# Reshaping an antibody interface against archaeal elongation factor 1-beta

The surface covered by this antibody Fv consisted of a patch of beta strands and the neighboring loops, including both ends of the target chain. The target was elongation factor 1-beta from Candidatus Pacearchaeota.

Target sequence: MIIAQLKVMPSSPEDDLTKIESNVTKKLEELEAKLHKNERQPIAFGLNALIFTILWPDKRSLDIVEEEIAKIDNVQSAEIIDARRAVG

Starting antibody: VH: QVQLQQSGPEVVKPGASVKMSCKASGYNFTAYNIHWVRQKPGQGLDWIGYILIEFGAADYDEKFKGKATLTSDTSTSTAYMELSSLRSEDTAVYYCARQLEVDPNSSALDYWGQGTLVTVSS VL: DIVMTQSPDSLAVSLGERVTMNCKSSQSLFDSKNQINYLAWYQQKPGQSPKLLIYWASTRASGVPDRFSGSGSGTDFTLTISSVQAEDVAVYYCQQSRSGITFGGGTKLEIK

Backbone model:
Amino acid sequence: MIIAQLKVMPSSPEDDLTKIESNVTKKLEELEAKLHKNERQPIAFGLNALIFTILWPDKRSLDIVEEEIAKIDNVQSAEIIDARRAVG
Amino acid sequence: QVQLQQSGPEVVKPGASVKMSCKASGYNFTAYNIHWVRQKPGQGLDWIGYILIEFGAADYDEKFKGKATLTSDTSTSTAYMELSSLRSEDTAVYYCARQLEVDPNSSALDYWGQGTLVTVSS
Amino acid sequence: DIVMTQSPDSLAVSLGERVTMNCKSSQSLFDSKNQINYLAWYQQKPGQSPKLLIYWASTRASGVPDRFSGSGSGTDFTLTISSVQAEDVAVYYCQQSRSGITFGGGTKLEIK
Repeated sequence: MIIAQLKVMPSSPEDDLTKIESNVTKKLEELEAKLHKNERQPIAFGLNALIFTILWPDKRSLDIVEEEIAKIDNVQSAEIIDARRAVG
Repeated sequence: QVQLQQSGPEVVKPGASVKMSCKASGYNFTAYNIHWVRQKPGQGLDWIGYILIEFGAADYDEKFKGKATLTSDTSTSTAYMELSSLRSEDTAVYYCARQLEVDPNSSALDYWGQGTLVTVSS
Repeated sequence: DIVMTQSPDSLAVSLGERVTMNCKSSQSLFDSKNQINYLAWYQQKPGQSPKLLIYWASTRASGVPDRFSGSGSGTDFTLTISSVQAEDVAVYYCQQSRSGITFGGGTKLEIK
């Protein structure tokens, strides 16, 4: 298994973070990622990064996670900022 | 200090299941992963799988999928392995072992339980 | 799967001798991103559980005597005991963790 952190940036400080989190969580479930937790990280004046910690299969590329999450409404960017193997 | 105390020996008949335990002490149980390793009489070491204690998630070597089930109970700091549909060739010592936590990950096993002997006889 | 091959299967040496034993993997264990080899060595004394000696090919685990050293990279690895002592009678296993976990077949060390 891979333990990964996905950083999601909202398009605007005014975006509904709860709705974005819900849409991202739903998409992660559709991709068969196991969501462990998500956190809000204040960046600047009202803007928050959304950090999702997920478990992902060793042999599947994480690129599809970034691609699919970036398509979600009100998502500026989606980036895997950390990925490590649980074994090896 | 760090200790992994395994449950006692089991003698079972072919077709039975067994569930063995591995009780951890002397460290933060959720911060470390637990692996399981088989050693048949007079033979080498054979990796079964591991459980990510923090996540409650397990993964297995292909030949043990459907044979072994790994679980844990964080309230008692105990890891479990259940082996199903036992055959005579499953007679072995079964070890639990803690994954060394270093960055980057080595996946080396720094502390081992004393082993649980499972004997399958008809 | 990565196959781990150890040699020799067994050896007998006199006390104080230098001993080397070898471990070969069917695929490279080197991770160029982290600059490490995913190779560990274990000692299993008769009637006991395995004990970690070396990880990352050459790093001694805590409490392991200086006479034990690991070397090698890629597919070829060596465990060296600089001066064998009576308590070193054991089977020695290598382990890869580059792709899953696979152990070598072991090298048995005896004192003659």

All structures and effects on binding were computed rather than measured. Antibody residues are marked HC (heavy chain) or LC (light chain) and numbered sequentially along each chain, not by an antibody numbering scheme.

In the starting model, HC Tyr50, Leu52, Phe55 and Ala57 of CDR-H2 covered a largely nonpolar area formed by target Met1, Ile3, His36, Leu55, Ala86 and Val87. HC Gln99, Asn105 and Ser107 of CDR-H3 made hydrogen bonds to the backbone of the target's tail, Arg85 to Gly88, while LC Tyr38 and Ile101 lay against its tip. Each trial modified the parent sequence, meaning the best design up to that point, and was compared with it.

## 1. HC Phe55Ile and HC Asn105Asp

Together, HC Phe55Ile and HC Asn105Asp were predicted to be damaging. HC Phe55 had rested against target Ile3, His36 and Leu55, with a hydrogen bond from its backbone to target Lys34. HC Asn105 had bonded to the backbone of target Arg85 and Ala86.

The variant could not be placed reliably, so any explanation is an inference from the old contacts. Isoleucine lacks a broad aromatic face, and aspartate lacks the amide's hydrogen bond donor. Either loss could have mattered, and neither substitution was kept.

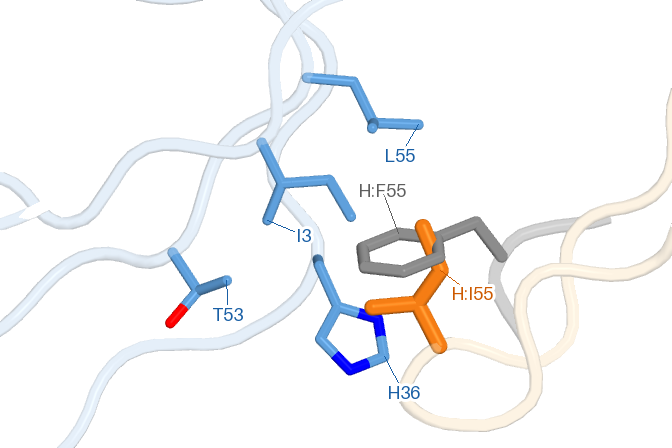
HC Phe55Ile is shown with the old side chain in gray, the new one in orange, and target Ile3, His36, Thr53 and Leu55 in blue. The close-ups each come from a single predicted structure, whose polar contacts are dashed; a bond that most other predictions lack is treated as absent in the text.

## 2. HC Phe55Val and HC Ala57Asp

The pairing of HC Phe55Val with HC Ala57Asp scored far below the parent sequence and was dropped. No dependable binding geometry emerged. Valine may have been too short to cover the strand patch under the HC Phe55 ring, while aspartate put a charge where HC Ala57 had touched the nonpolar side chain of target Met1. The two effects could not be separated.

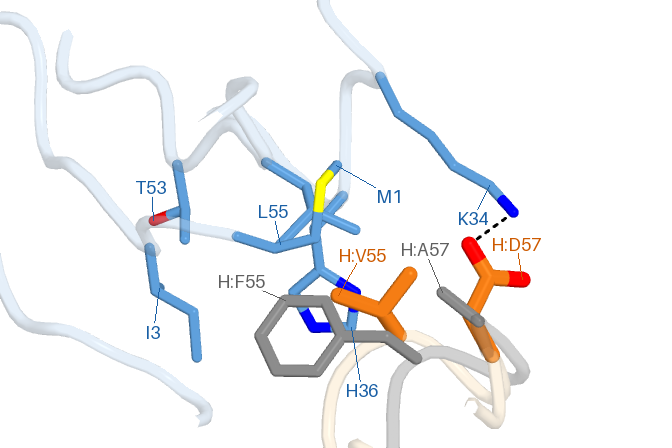
HC Phe55Val and HC Ala57Asp are shown with target Met1, Ile3, Lys34, His36, Thr53 and Leu55.

## 3. HC Leu52Gly

HC Leu52Gly was predicted to destabilize the complex severely. The leucine had bridged target Met1, Leu55 and Ala86, where the chain ends met the strands. With glycine, the antibody's placement became uncertain. Removing the side chain probably left a hydrophobic gap and may also have loosened CDR-H2. Leucine was retained.

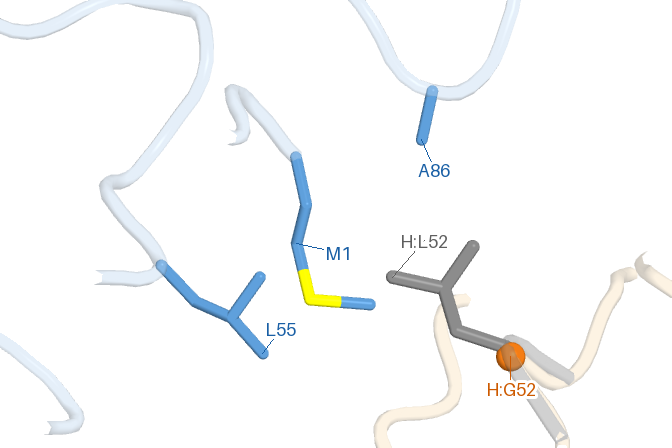
HC Leu52Gly is overlaid on the earlier design's pose, beside target Met1, Leu55 and Ala86.

## 4. HC Phe55Tyr

HC Phe55Tyr was predicted to be advantageous. Tyrosine preserved the ring's contacts with target Ile3, His36 and Leu55 and added a hydrogen bond to target Arg84. The backbone bond to target Lys34 disappeared, as did the packing between HC Leu52 and target Leu55.

A hydroxyl lets an aromatic ring reach a polar partner at the edge of a nonpolar patch, and that gain plausibly outweighed the losses. This variant became the parent sequence.

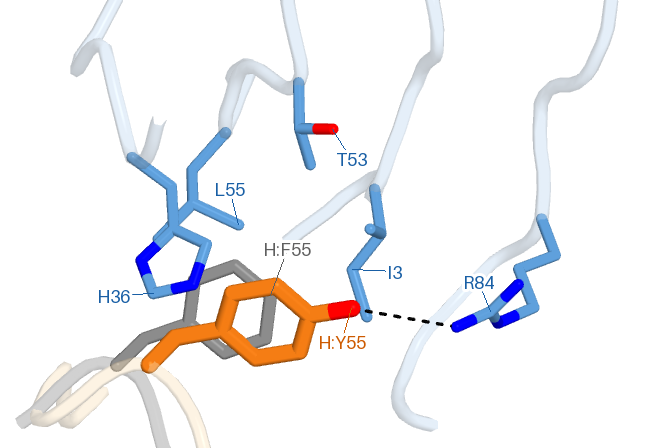
HC Phe55Tyr is shown with target Ile3, His36, Thr53, Leu55 and Arg84.

## 5. HC Ala58Phe

With HC Ala58Phe, the design ranked far lower and was set aside. The alanine had only grazed target Met1, and the variant had no trustworthy pose, so the contacts did not explain the drop. One possibility is that a bulky ring disturbed CDR-H2 and displaced the neighbors that did the packing.

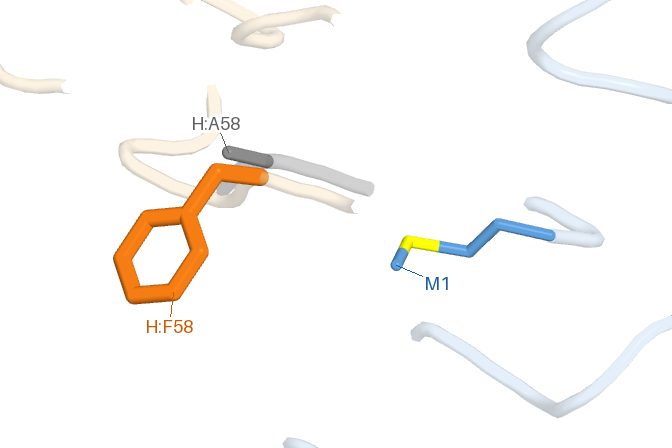
HC Ala58Phe is shown near target Met1.

## 6. HC Ser107Ile

HC Ser107Ile was predicted to be strongly deleterious. Serine had fitted against target Val87 and formed a hydrogen bond to the backbone of target Gly88. Isoleucine has no hydroxyl, and its branched side chain may have crowded the tail, although the modelled complex was too uncertain to show this. Serine stayed.

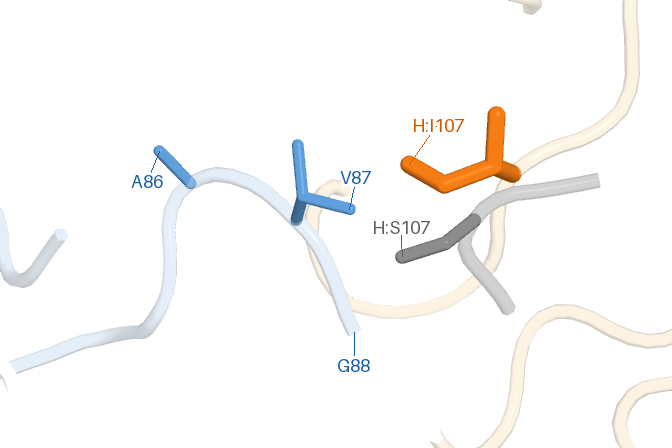
HC Ser107Ile is shown with target Ala86, Val87 and Gly88.

## 7. HC Tyr55Arg

The HC Tyr55Arg variant scored far below the parent sequence and was discarded. Tyrosine had covered target Ile3, His36 and Leu55 while bonding to target Arg84, whereas arginine yielded no well-defined arrangement. A flexible, positive side chain was probably a poor match for a nonpolar patch flanked by target Lys34 and Arg84, both also positive.

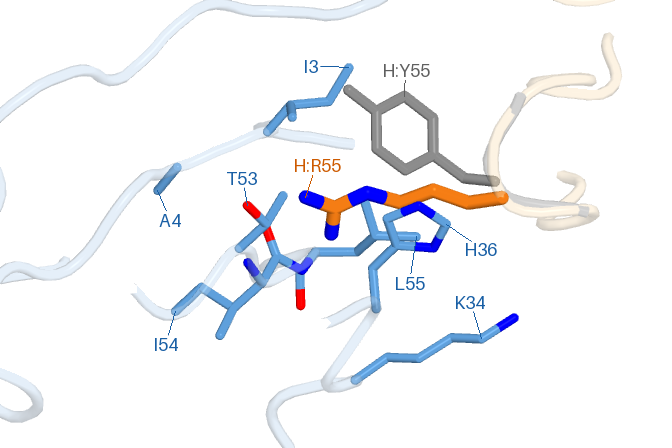
HC Tyr55Arg is overlaid on the earlier design's pose, among target residues including Ile3, Lys34, His36, Thr53 and Leu55.

## 8. LC Ile101Gly

LC Ile101Gly was predicted to be highly damaging. This CDR-L3 isoleucine had made a hydrophobic contact with target Val87, and without it the model found no convincing fit. Glycine likely removed one wall of the recess holding that valine. The parent sequence was unchanged.

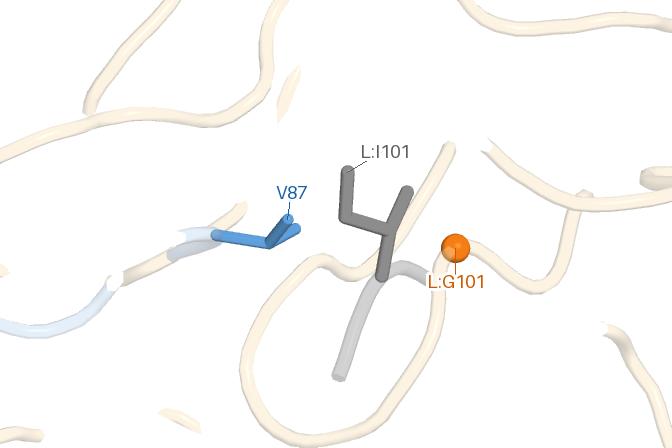
LC Ile101Gly is shown beside target Val87.

## 9. HC Asn105Gln

HC Asn105Gln ranked lower than the parent sequence and was not kept. Both amides formed a hydrogen bond to the backbone of target Ala86, so the contacts alone did not account for the difference. Glutamine's extra methylene may have made the same bond costlier through strain or lost flexibility.

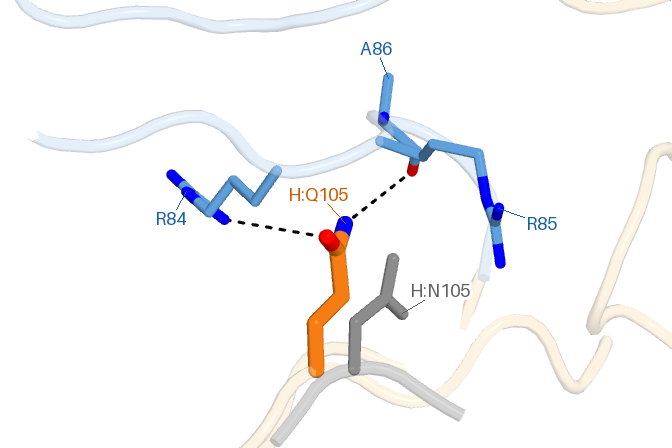
HC Asn105Gln is shown with target Arg84, Arg85 and Ala86, with the old binder overlaid on the new pose.

## 10. HC Tyr55Gly

HC Tyr55Gly was predicted to destabilize the complex greatly. It removed both the ring that lay on target Ile3, His36 and Leu55 and the hydroxyl that reached target Arg84, leaving the binding mode unresolved. Alongside arginine, and the less clear-cut paired trials with isoleucine and valine, this suggested that the site called for an aromatic ring. Tyrosine remained.

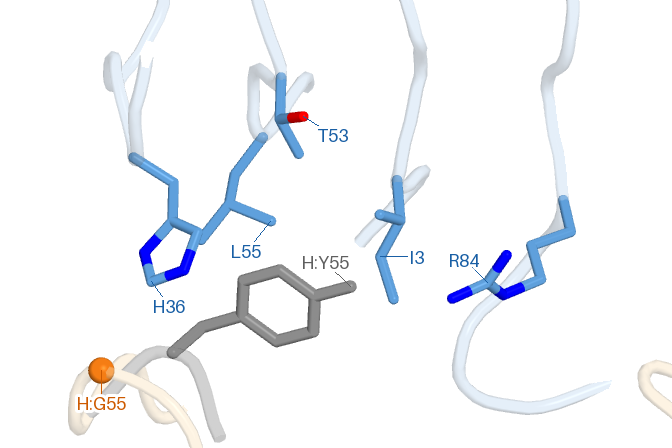
HC Tyr55Gly is overlaid on the earlier design's pose, with target Ile3, His36, Thr53, Leu55 and Arg84.

## 11. HC Leu52Trp

HC Leu52Trp scored below the parent sequence and was rejected. In the parent, leucine nestled among target Met1, Ile3 and Ala86, but the tryptophan variant could not be positioned with confidence. Its indole was probably too large for that space. Since glycine had also ranked lower, the position appeared to favor a medium-sized hydrophobic side chain.

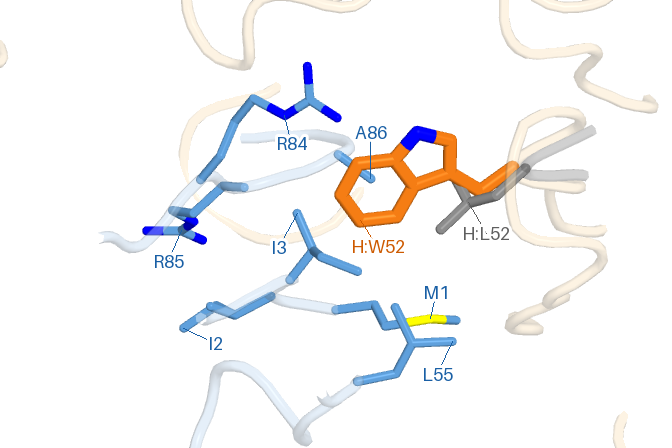
HC Leu52Trp is shown with target Met1, Ile2, Ile3, Leu55, Arg84, Arg85 and Ala86.

## 12. LC Tyr38Phe and LC Ser97Asn

In combination, LC Tyr38Phe and LC Ser97Asn were predicted to be neutral. Phenylalanine lay against target Gly88 as tyrosine had, suggesting that this CDR-L1 hydroxyl was dispensable. LC Ser97 had only brushed target Val87 and Gly88, and asparagine kept a marginal contact with the latter. With no clear gain, neither substitution was carried forward.

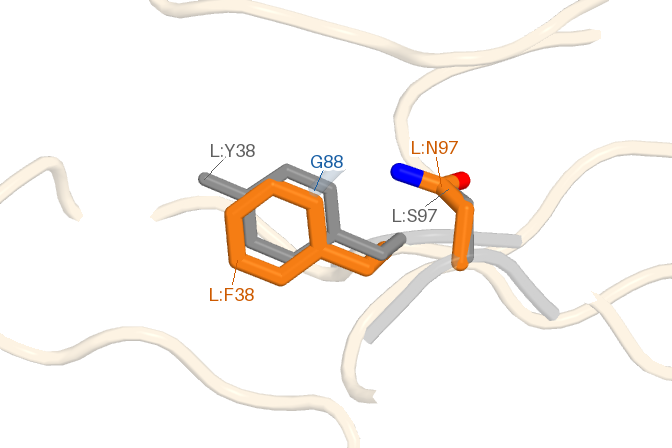
LC Tyr38Phe and LC Ser97Asn are shown with target Gly88.

## 13. LC Ser99Val and LC Ile101Glu

The variant carrying LC Ser99Val and LC Ile101Glu ranked far lower and was dropped. LC Ser99 had made only glancing contact with target Arg85, whereas LC Ile101 had pressed against target Val87. No reliable structure was obtained. Burying a carboxylate beside that valine would be costly, which would fit the need for nonpolar contact suggested by trial 8, but LC Ser99Val may have contributed too.

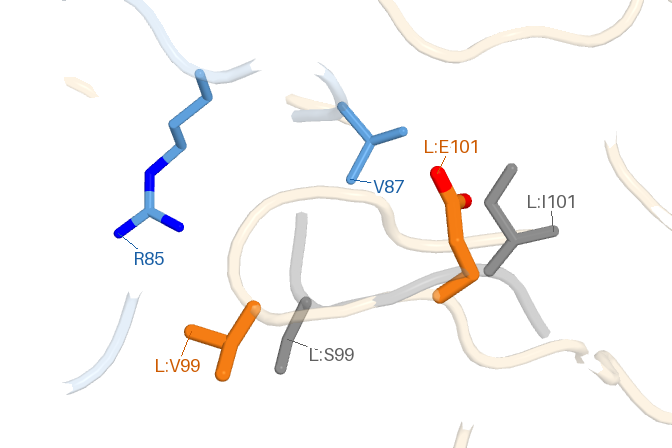
LC Ser99Val and LC Ile101Glu are shown with target Arg85 and Val87.

## 14. HC Gly56Asp

HC Gly56Asp was predicted to stabilize the complex. Glycine had scarcely reached target Lys34, but the aspartate residue formed a hydrogen bond to it through its own backbone. Elsewhere, the backbones of LC Ser97 and target Gly88 gained a hydrogen bond.

No salt bridge appeared, so the benefit may have come from a better-set loop or a general attraction to the nearby lysine. The substitution joined the parent sequence.

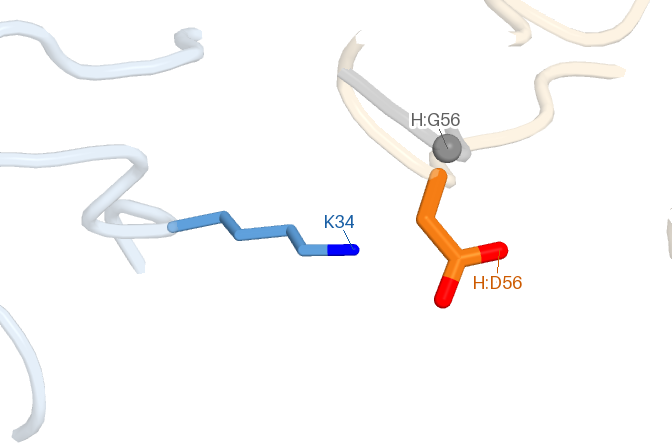
HC Gly56Asp is shown beside target Lys34.

## 15. LC Ser99Asp

LC Ser99Asp scored above the parent sequence and was carried forward. Both serine and aspartate made only faint contact with target Lys59, so no new bond explained the gain. Opposite charges attract without touching, however, and an acidic residue near this lysine plausibly improved the electrostatic match at the rim.

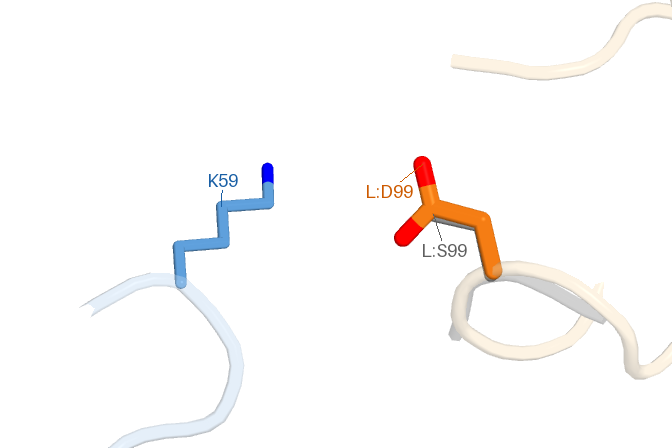
LC Ser99Asp is shown beside target Lys59.

## 16. HC Val102Thr and LC Tyr38Leu

HC Val102Thr and LC Tyr38Leu were jointly predicted to be beneficial, and both were kept. Neither valine nor threonine at HC position 102 made lasting contact with the target, and LC Leu38 rested on target Gly88 as tyrosine had. These contacts left the improvement unexplained. Leucine may have fitted the tail better, or threonine may have suited CDR-H3, but neither was tested alone.

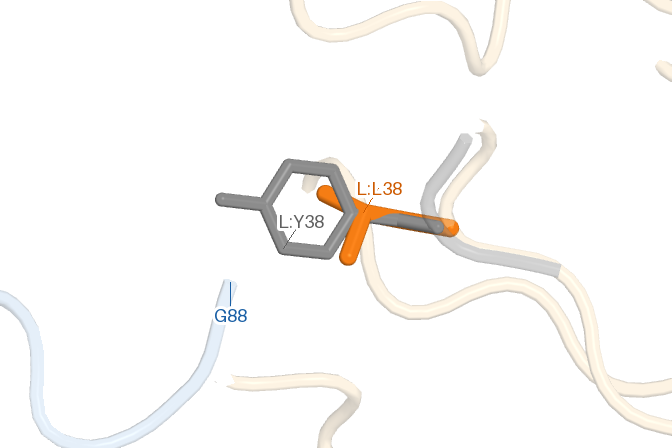
LC Tyr38Leu is shown beside target Gly88.

## The resulting design

The best design combined HC Phe55Tyr, Gly56Asp and Val102Thr with LC Tyr38Leu and Ser99Asp.

Final antibody: VH: QVQLQQSGPEVVKPGASVKMSCKASGYNFTAYNIHWVRQKPGQGLDWIGYILIEYDAADYDEKFKGKATLTSDTSTSTAYMELSSLRSEDTAVYYCARQLETDPNSSALDYWGQGTLVTVSS VL: DIVMTQSPDSLAVSLGERVTMNCKSSQSLFDSKNQINLLAWYQQKPGQSPKLLIYWASTRASGVPDRFSGSGSGTDFTLTISSVQAEDVAVYYCQQSRDGITFGGGTKLEIK

It ranked far higher than the starting antibody, and its interface was predicted with confidence. In this model, LC Asp99 formed a salt bridge with target Lys59, consistent with the attraction inferred in trial 15.

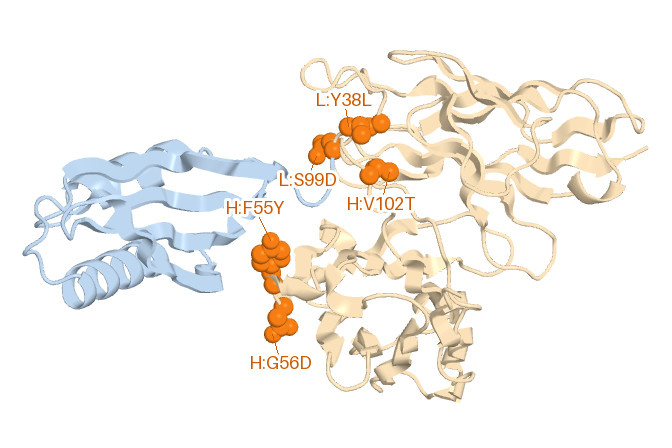
The whole final complex is shown with the target in pale blue, the antibody in pale orange, and side chains that differ from the start as orange spheres.

## What this target wants from a binder

On the strands and the start of the target chain, the predictions favored closely fitted packing from CDR-H2. HC position 55 called for an aromatic ring over target Ile3, His36 and Leu55, preferably tyrosine to reach target Arg84. HC position 52 suited a medium-sized hydrophobic residue such as leucine. HC Tyr50 also contacted both ends of the target, but was never varied.

Along the target's tail, the predictions favored compact hydrogen-bonding residues, HC Asn105 and Ser107, alongside the untested HC Gln99. Nonpolar support came from LC Ile101 against target Val87, while LC position 38 accepted either a ring or leucine against target Gly88. At the rim, aspartates at HC position 56 and LC position 99 were favored near target Lys34 and Lys59, respectively.

The predictions argued against cutting packing residues down to glycine, adding bulk at HC positions 52, 58 or 107, and lengthening HC Asn105. Charge also appeared unwelcome at nonpolar contacts, most directly at HC position 55 and, on evidence from paired substitutions only, at HC position 57 and LC position 101. The favored binder kept a snug core and placed its added negative charges near the target's outlying lysines.